Scientist: The target is a restriction endonuclease, a DNA-cutting enzyme, from Gammaproteobacteria, though our sequence may be just one domain of it. The binder is a 114-residue nanobody, numbered sequentially rather than by an antibody scheme.

Target: MSTNKGKDGEMRVLRLLSHIVEAEENCDVTRHTNTNTADGGADLILEHPQGLLPHLGAVASGEDNIQLPDLSDAQKVKTRIDVKTTENKLGPDVVKKFAGDIRRNPDCDGHVLMGGSDLSNQAKSDFKEIQDAQAEVGKTVVYIPNSGVENLERHYTALPKSSSGDEDLT

Starting nanobody: QVQLVESGGGLVQVGGSLRLSCVVSGSDFSKQLIGWYRQAPGKRREMVADIDPFGDIVYAGSVKGRFTISRDNAKKTSYLQMNNVKPEDTGVYYCRLIEDRLYWGQGTQVTVSS

The predicted pose of the binder on its target:
Amino acid sequence: MSTNKGKDGEMRVLRLLSHIVEAEENCDVTRHTNTNTADGGADLILEHPQGLLPHLGAVASGEDNIQLPDLSDAQKVKTRIDVKTTENKLGPDVVKKFAGDIRRNPDCDGHVLMGGSDLSNQAKSDFKEIQDAQAEVGKTVVYIPNSGVENLERHYTALPKSSSGDEDLT
Amino acid sequence: QVQLVESGGGLVQVGGSLRLSCVVSGSDFSKQLIGWYRQAPGKRREMVADIDPFGDIVYAGSVKGRFTISRDNAKKTSYLQMNNVKPEDTGVYYCRLIEDRLYWGQGTQVTVSS
């Protein structure tokens, strides 16, 4: 079987987002397939209630016993997901491009950089600055490493909920 | 306009087998992720299996080893082979395609009886 690493990583995340959409209320996922870029990227857009993204971040970080707050009255917002399929740390050039993509996507209230084993030290500093600047204008920016994707997959995709008296909480 | 049509549902005895089909039109099927979901009465719709364009498959734990998902890109069709069915497999089975958005079929009923 022939695989395209960029497409494989995007499909893994698209699969995860589709499971999140089915598990959480008032969510939807779209894909804008502009696949002629060098990284094979497509824009993955998650529509979701405001407040969901920090919850996904907490799940991704491995926090136990996380309860989703009641978001039934929350405004529906858009989050753009930028997927990187490397096992290596993400460097400052990746974060710089990500910042440019934020500027090119003004209709999104959330932006997620996803992939890599971690951010390099300089990339962490740069990402924090972007995150703080966006927060001042009401926008949410999150980094999720490969281990965070695994945590989200464990939470959303590996096990169906049992009908034998388990809580119906998300 | 993307359309998905499921077929093959029906009554099946515990331990039996059933094969569901999903024919897709209006899409470049070979490039899209397609999956199967099910909804039992009074429960939320849950993932059963999906398969991406590269042949990578994910199964729900409750069906792994019993169900097999496949795709035939030439026929624009996904199949769900259900073996050794259990009462908890009862429900409406939907196929879903991800293209520019999520597209769903109308569903096909599977009822497992003893």

Where is the site?

Colleague: It covers a helical stretch of the target, including D8, M11, L14, R15, S18, H19, V21 and E22, and a strand from D28 to R31. The structures and binding changes are all computed, and none is measured. Each round is compared with the reference, the best design so far.

Scientist: Should I expect L33F with G55S to boost binding?

Colleague: No, expect a steep decline. L33 in CDR1 rests against the target's M11 and R15, while G55 in CDR2 makes no lasting contact. The variant has no reliable pose. The ring may be too bulky, or the loop may need glycine's flexibility, but the pair can't be separated.

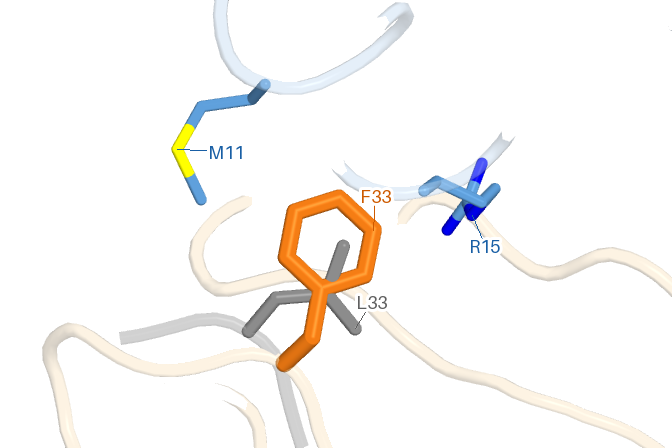
L33F beside the target's M11 and R15, with the old side chain gray, the new one orange and target residues blue. In every panel, a dashed line is a polar contact in that particular model; only those that persist from model to model count as bonds in the text.

Scientist: What does D50F with F54Y do to the strength of the complex?

Colleague: It is predicted to weaken it greatly. In CDR2, D50 forms a salt bridge with the target's R15 and a hydrogen bond with H19, and F54 lies against the target's D8. Phenylalanine can make neither of D50's bonds, and the placement becomes uncertain. The tyrosine's share is unknown.

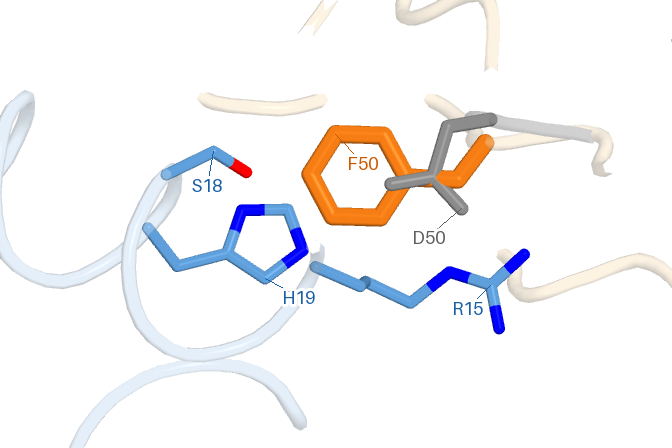
D50F laid onto the earlier pose, near the target's R15, S18 and H19.

Scientist: Say whether D50I alone raises binding.

Colleague: It doesn't; predicted binding falls sharply, with no dependable pose. Isoleucine offers the target's R15 and H19 neither a charge nor a hydrogen-bond partner, which suggests that packing can't replace the carboxylate.

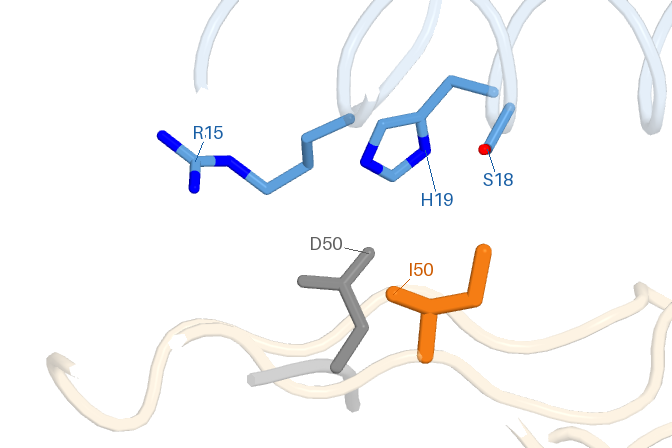
D50I with the target's R15, S18 and H19.

Scientist: I'm tempted to drop D100E with R101L from the panel. Would I miss a better binder?

Colleague: No, drop it; modelled binding is far worse. In CDR3, D100 pairs backbone to backbone with the target's R31, and R101 only grazes V29 and T30. No convincing pose remains. Either mutation might disturb the loop's shape, but those contacts don't settle it.

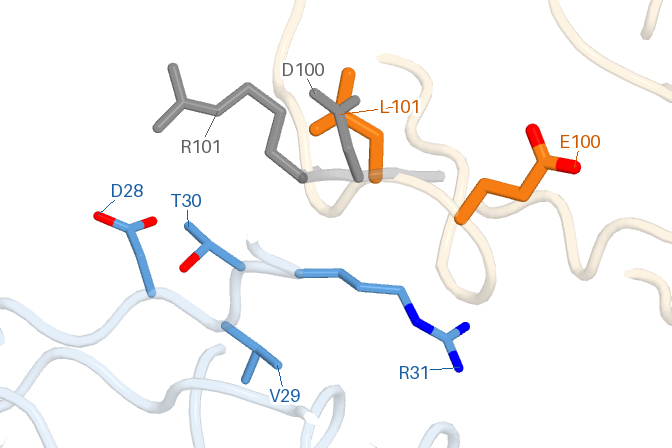
R101L and D100E beside the target's D28 to R31.

Scientist: Is D50M an improvement over the reference?

Colleague: No, it's predicted to be a big step backward, and the pose is unresolved. Methionine is more flexible than isoleucine but equally unable to form a salt bridge with the target's R15, so the missing polar bonds look like the shared problem.

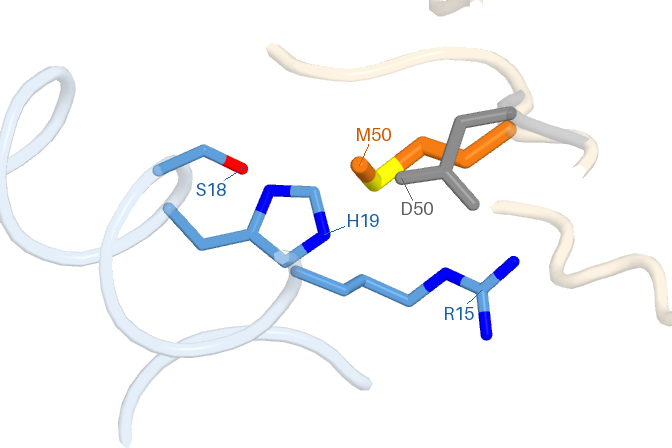
D50M laid onto the earlier pose, near the target's R15, S18 and H19.

Scientist: Can L33Y with P53F be regarded as beneficial?

Colleague: No, it is computed to be highly detrimental. The binder's L33 and P53 both touch the target's M11, and with two aromatic rings there, no trustworthy pose emerges. Crowding is plausible, as is the loss of proline's rigidity.

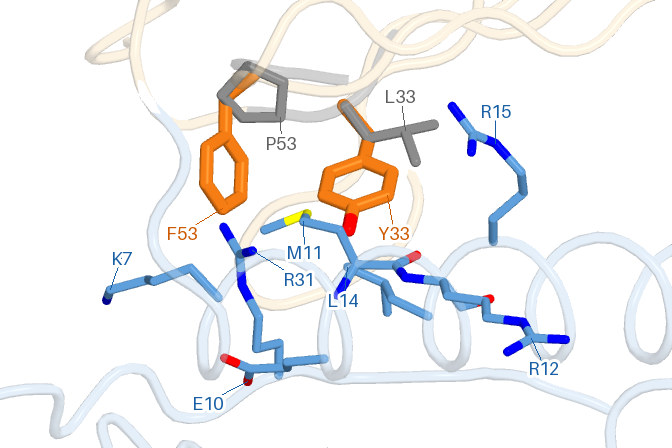
L33Y and P53F laid onto the earlier pose, near target residues including M11, L14 and R15.

Scientist: Should I expect G55S with D100F to boost binding?

Colleague: No, expect a decline, with the placement in doubt. Phenylalanine could in principle keep D100's backbone bond to the target's R31, and G55 has no steady contact to lose. Loop shape may matter, but neither mutation is tested alone.

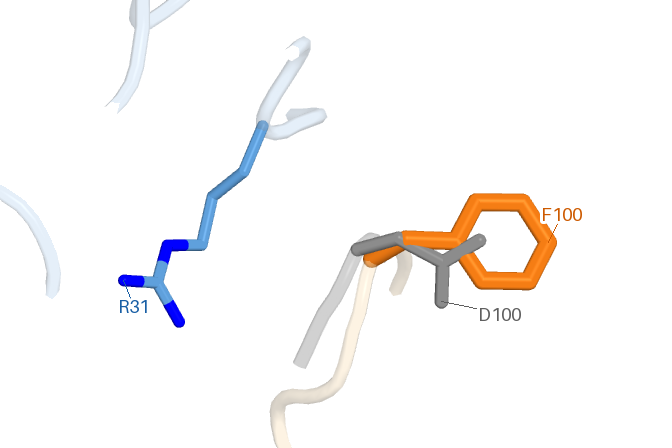
D100F beside the target's R31.

Scientist: What does I34V with V58I do to the complex?

Colleague: It strengthens it in the prediction, so this becomes the reference. Position 34 in CDR1 has no steady target contact either way. In CDR2, V58 packs against the target's R15, and the longer isoleucine also reaches T157. Framework R44 gains a hydrogen bond to the backbone of the target's E22. Fuller packing may help, though credit belongs to the pair.

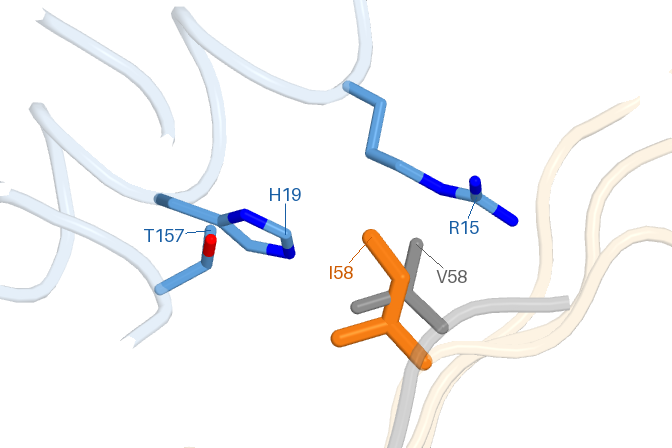
V58I with the target's R15, H19 and T157.

Scientist: Say whether D52Q raises binding.

Colleague: It does, as modelled, and it is carried forward. D52 in CDR2 only brushes the target's M11 and R15. Glutamine packs against both and hydrogen-bonds to M11's backbone. Its extra reach and its amide probably outweigh the contact that the binder's L33 loses with M11.

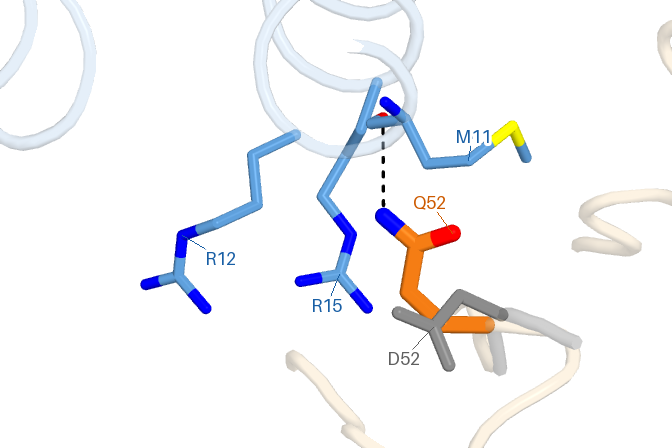
D52Q with the target's M11, R12 and R15.

Scientist: Would dropping K31L with Q52M mean missing a better binder?

Colleague: No, predicted binding declines. The binder's position 31 in CDR1 just skims the target's M11 either way. M52 packs against M11, R12 and R15, and the target's R12 gains contact with F54 and a salt bridge with D56. But Q52's hydrogen bond is gone. That loss may outweigh the gains, though K31L could contribute.

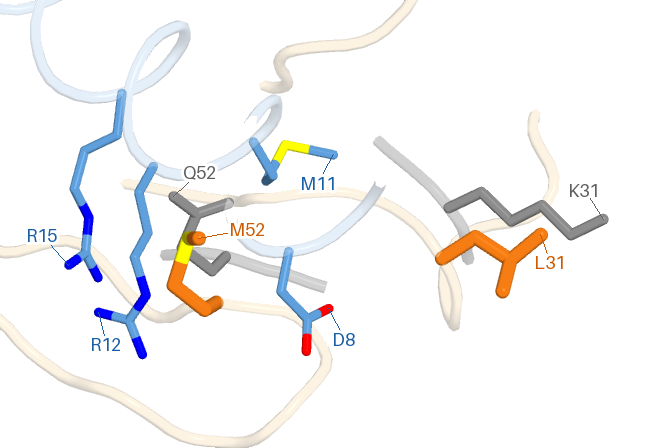
Q52M and K31L with the target's D8, M11, R12 and R15.

Scientist: Does I58K improve on the reference?

Colleague: No, it's a predicted step backward. Lysine still lies against the target's R15, but puts a positive charge beside another, which is probably unfavorable. The binder's R44 also trades its bond to E22's backbone for contact with E25.

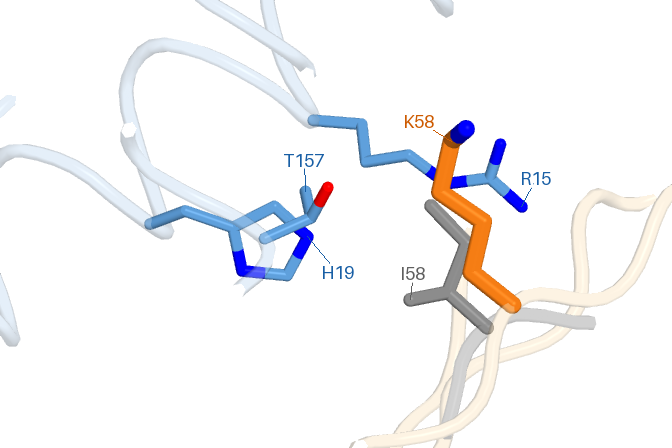
I58K with the target's R15, H19 and T157.

Scientist: Would I58A be beneficial?

Colleague: No, it is strongly detrimental in the prediction. Alanine still touches the target's R15, but the pose shifts. The binder's L33 picks up L14 and its I98 picks up V29 and T30, while R96 loses its hydrogen bond to S18 and L102 leaves V21. Isoleucine's bulk seems to help seat the binder.

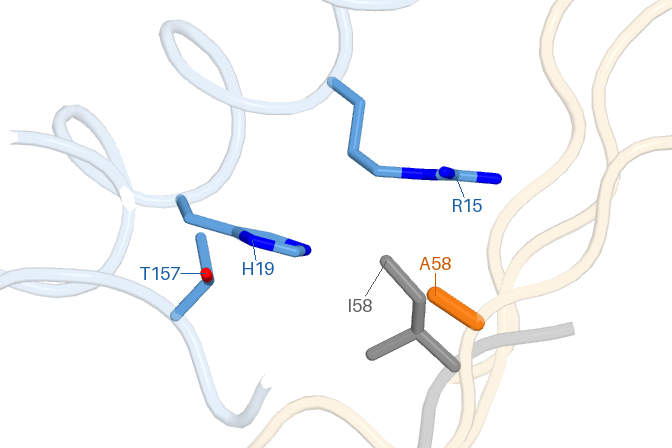
I58A with the target's R15, H19 and T157.

Scientist: Should I expect a boost from F54L?

Colleague: No, expect weaker binding. F54 packs against the target's D8, which leucine hardly reaches. The binder's L33 regains contact with M11, but Q52 loses its bond to that residue's backbone. The broad ring may steady this part of CDR2.

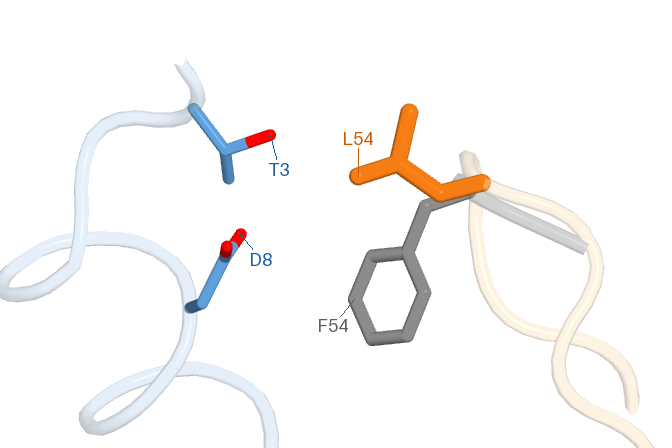
F54L near the target's T3 and D8, with the old binder laid onto the new pose.

Scientist: What does I98H do to binding strength?

Colleague: It is expected to weaken it severely. I98 in CDR3 makes a hydrophobic contact with the target's L14, and with histidine there is no credible pose. A flat, polar ring is probably a poor partner for that leucine.

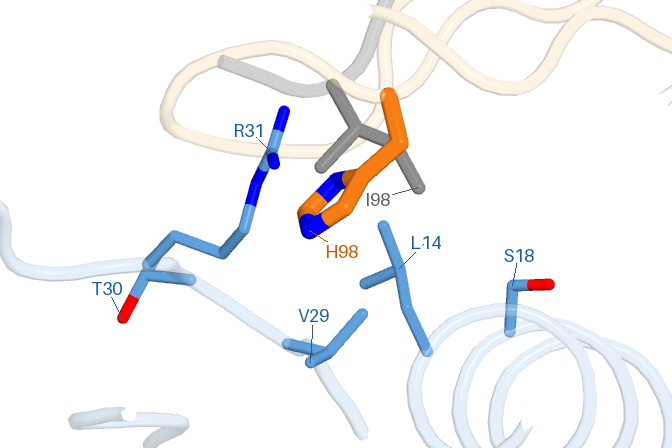
I98H with the target's L14, S18 and V29 to R31.

Scientist: Say whether L102M raises binding.

Colleague: It doesn't; predicted binding is about flat, so the reference stays. Both side chains at this CDR3 position pack against the target's V21 and V29, a patch that seems to accept either hydrophobic shape.

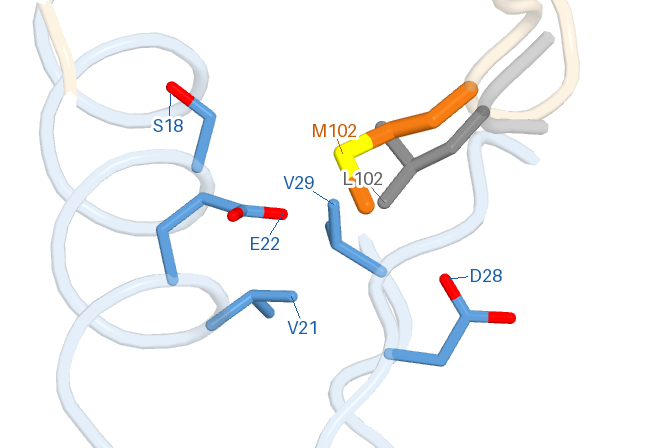
L102M among target residues including V21 and V29.

Scientist: I'm tempted to leave out I98P. Would I miss a better binder?

Colleague: No, computed binding drops heavily. The contact with the target's L14 disappears, proline finds no stable replacement, and the binder takes a different pose. Proline may also distort CDR3. Together with the histidine result, this suggests the position needs isoleucine's hydrophobic fit.

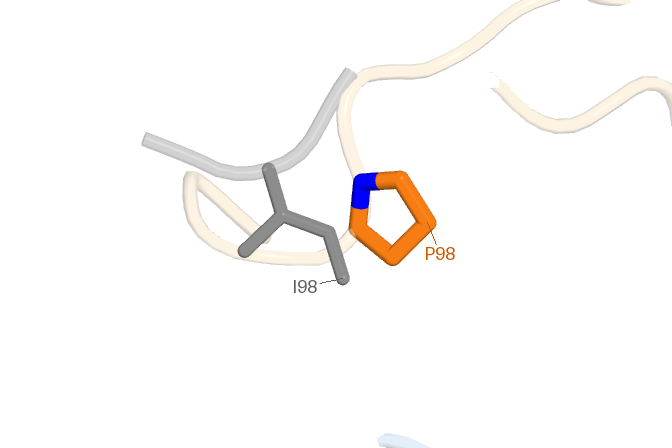
I98P with the old binder laid onto the new pose, and no target residue close enough to draw.

Scientist: Is D56R an improvement?

Colleague: No, it's predicted to be a major setback. In the reference, D56 in CDR2 holds the target's R15 through a salt bridge and a hydrogen bond from its own backbone. Reversing the charge likely turns attraction into repulsion, and no firm pose is found.

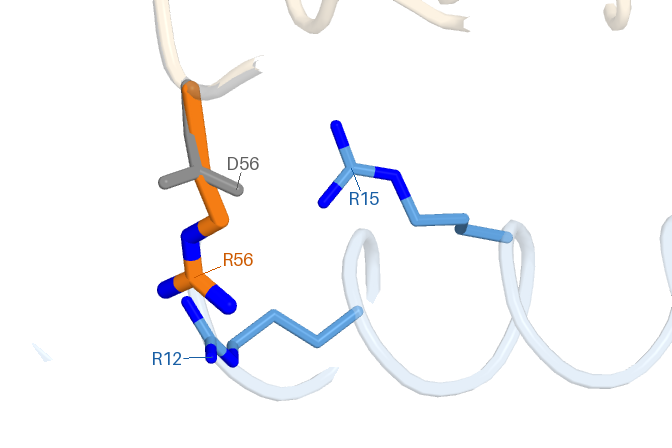
D56R laid onto the earlier pose, near the target's R12 and R15.

Scientist: Can E99D be regarded as beneficial?

Colleague: Yes, it is predicted to help, and it is kept. E99 in CDR3 scarcely meets the target's R31, whereas D99 hydrogen-bonds to it through the binder's backbone. F54 also gains contact with the target's M11. Since the new bond doesn't use the side chain, the shorter acid may act by letting the loop settle closer.

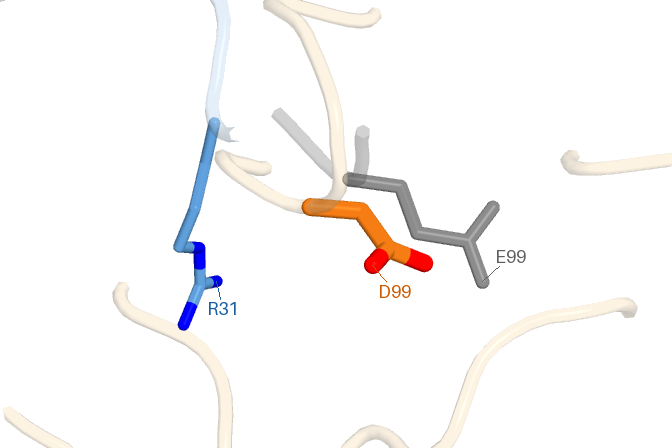
E99D beside the target's R31.

Scientist: Which design comes out best overall?

Colleague: The one carrying I34V, D52Q, V58I and E99D. It is predicted to bind far better than the start, with a confidently modelled interface.

Final nanobody: QVQLVESGGGLVQVGGSLRLSCVVSGSDFSKQLVGWYRQAPGKRREMVADIQPFGDIIYAGSVKGRFTISRDNAKKTSYLQMNNVKPEDTGVYYCRLIDDRLYWGQGTQVTVSS

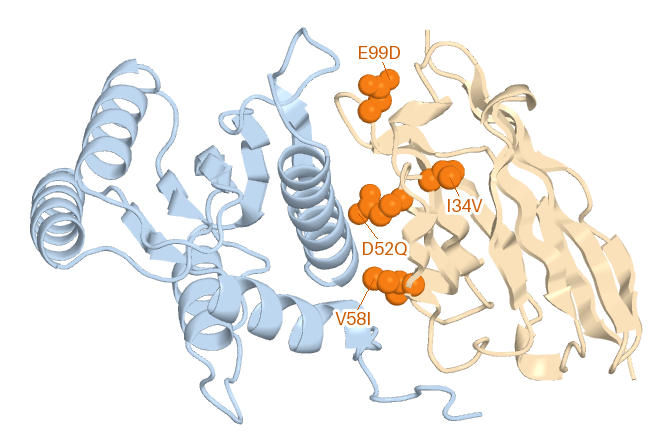
The final complex, with the target pale blue, the binder pale orange and the side chains that differ from the start as orange spheres.

Scientist: So what does this target want from a binder?

Colleague: The predictions favor surrounding the target's R15 with aspartates at binder positions 50 and 56 and a bulky hydrophobic residue, isoleucine, at 58. They favor glutamine at 52 to reach the backbone of the target's M11, and phenylalanine at 54 against D8. In CDR3, they favor isoleucine at 98 against the target's L14, leucine or methionine at 102 against V21 and V29, and aspartates at 99 and 100, whose backbones bond to R31. Framework Y37, R44, R45 and W104 gather around the target's E22, though none is varied.

They argue against positive charge at 56 or 58, hydrophobic replacements at 50, alanine at 58, leucine at 54, and histidine or proline at 98. Aromatics at 33 or 53, serine at 55 and changes at 100 or 101 also look risky, but that evidence comes only from paired mutations.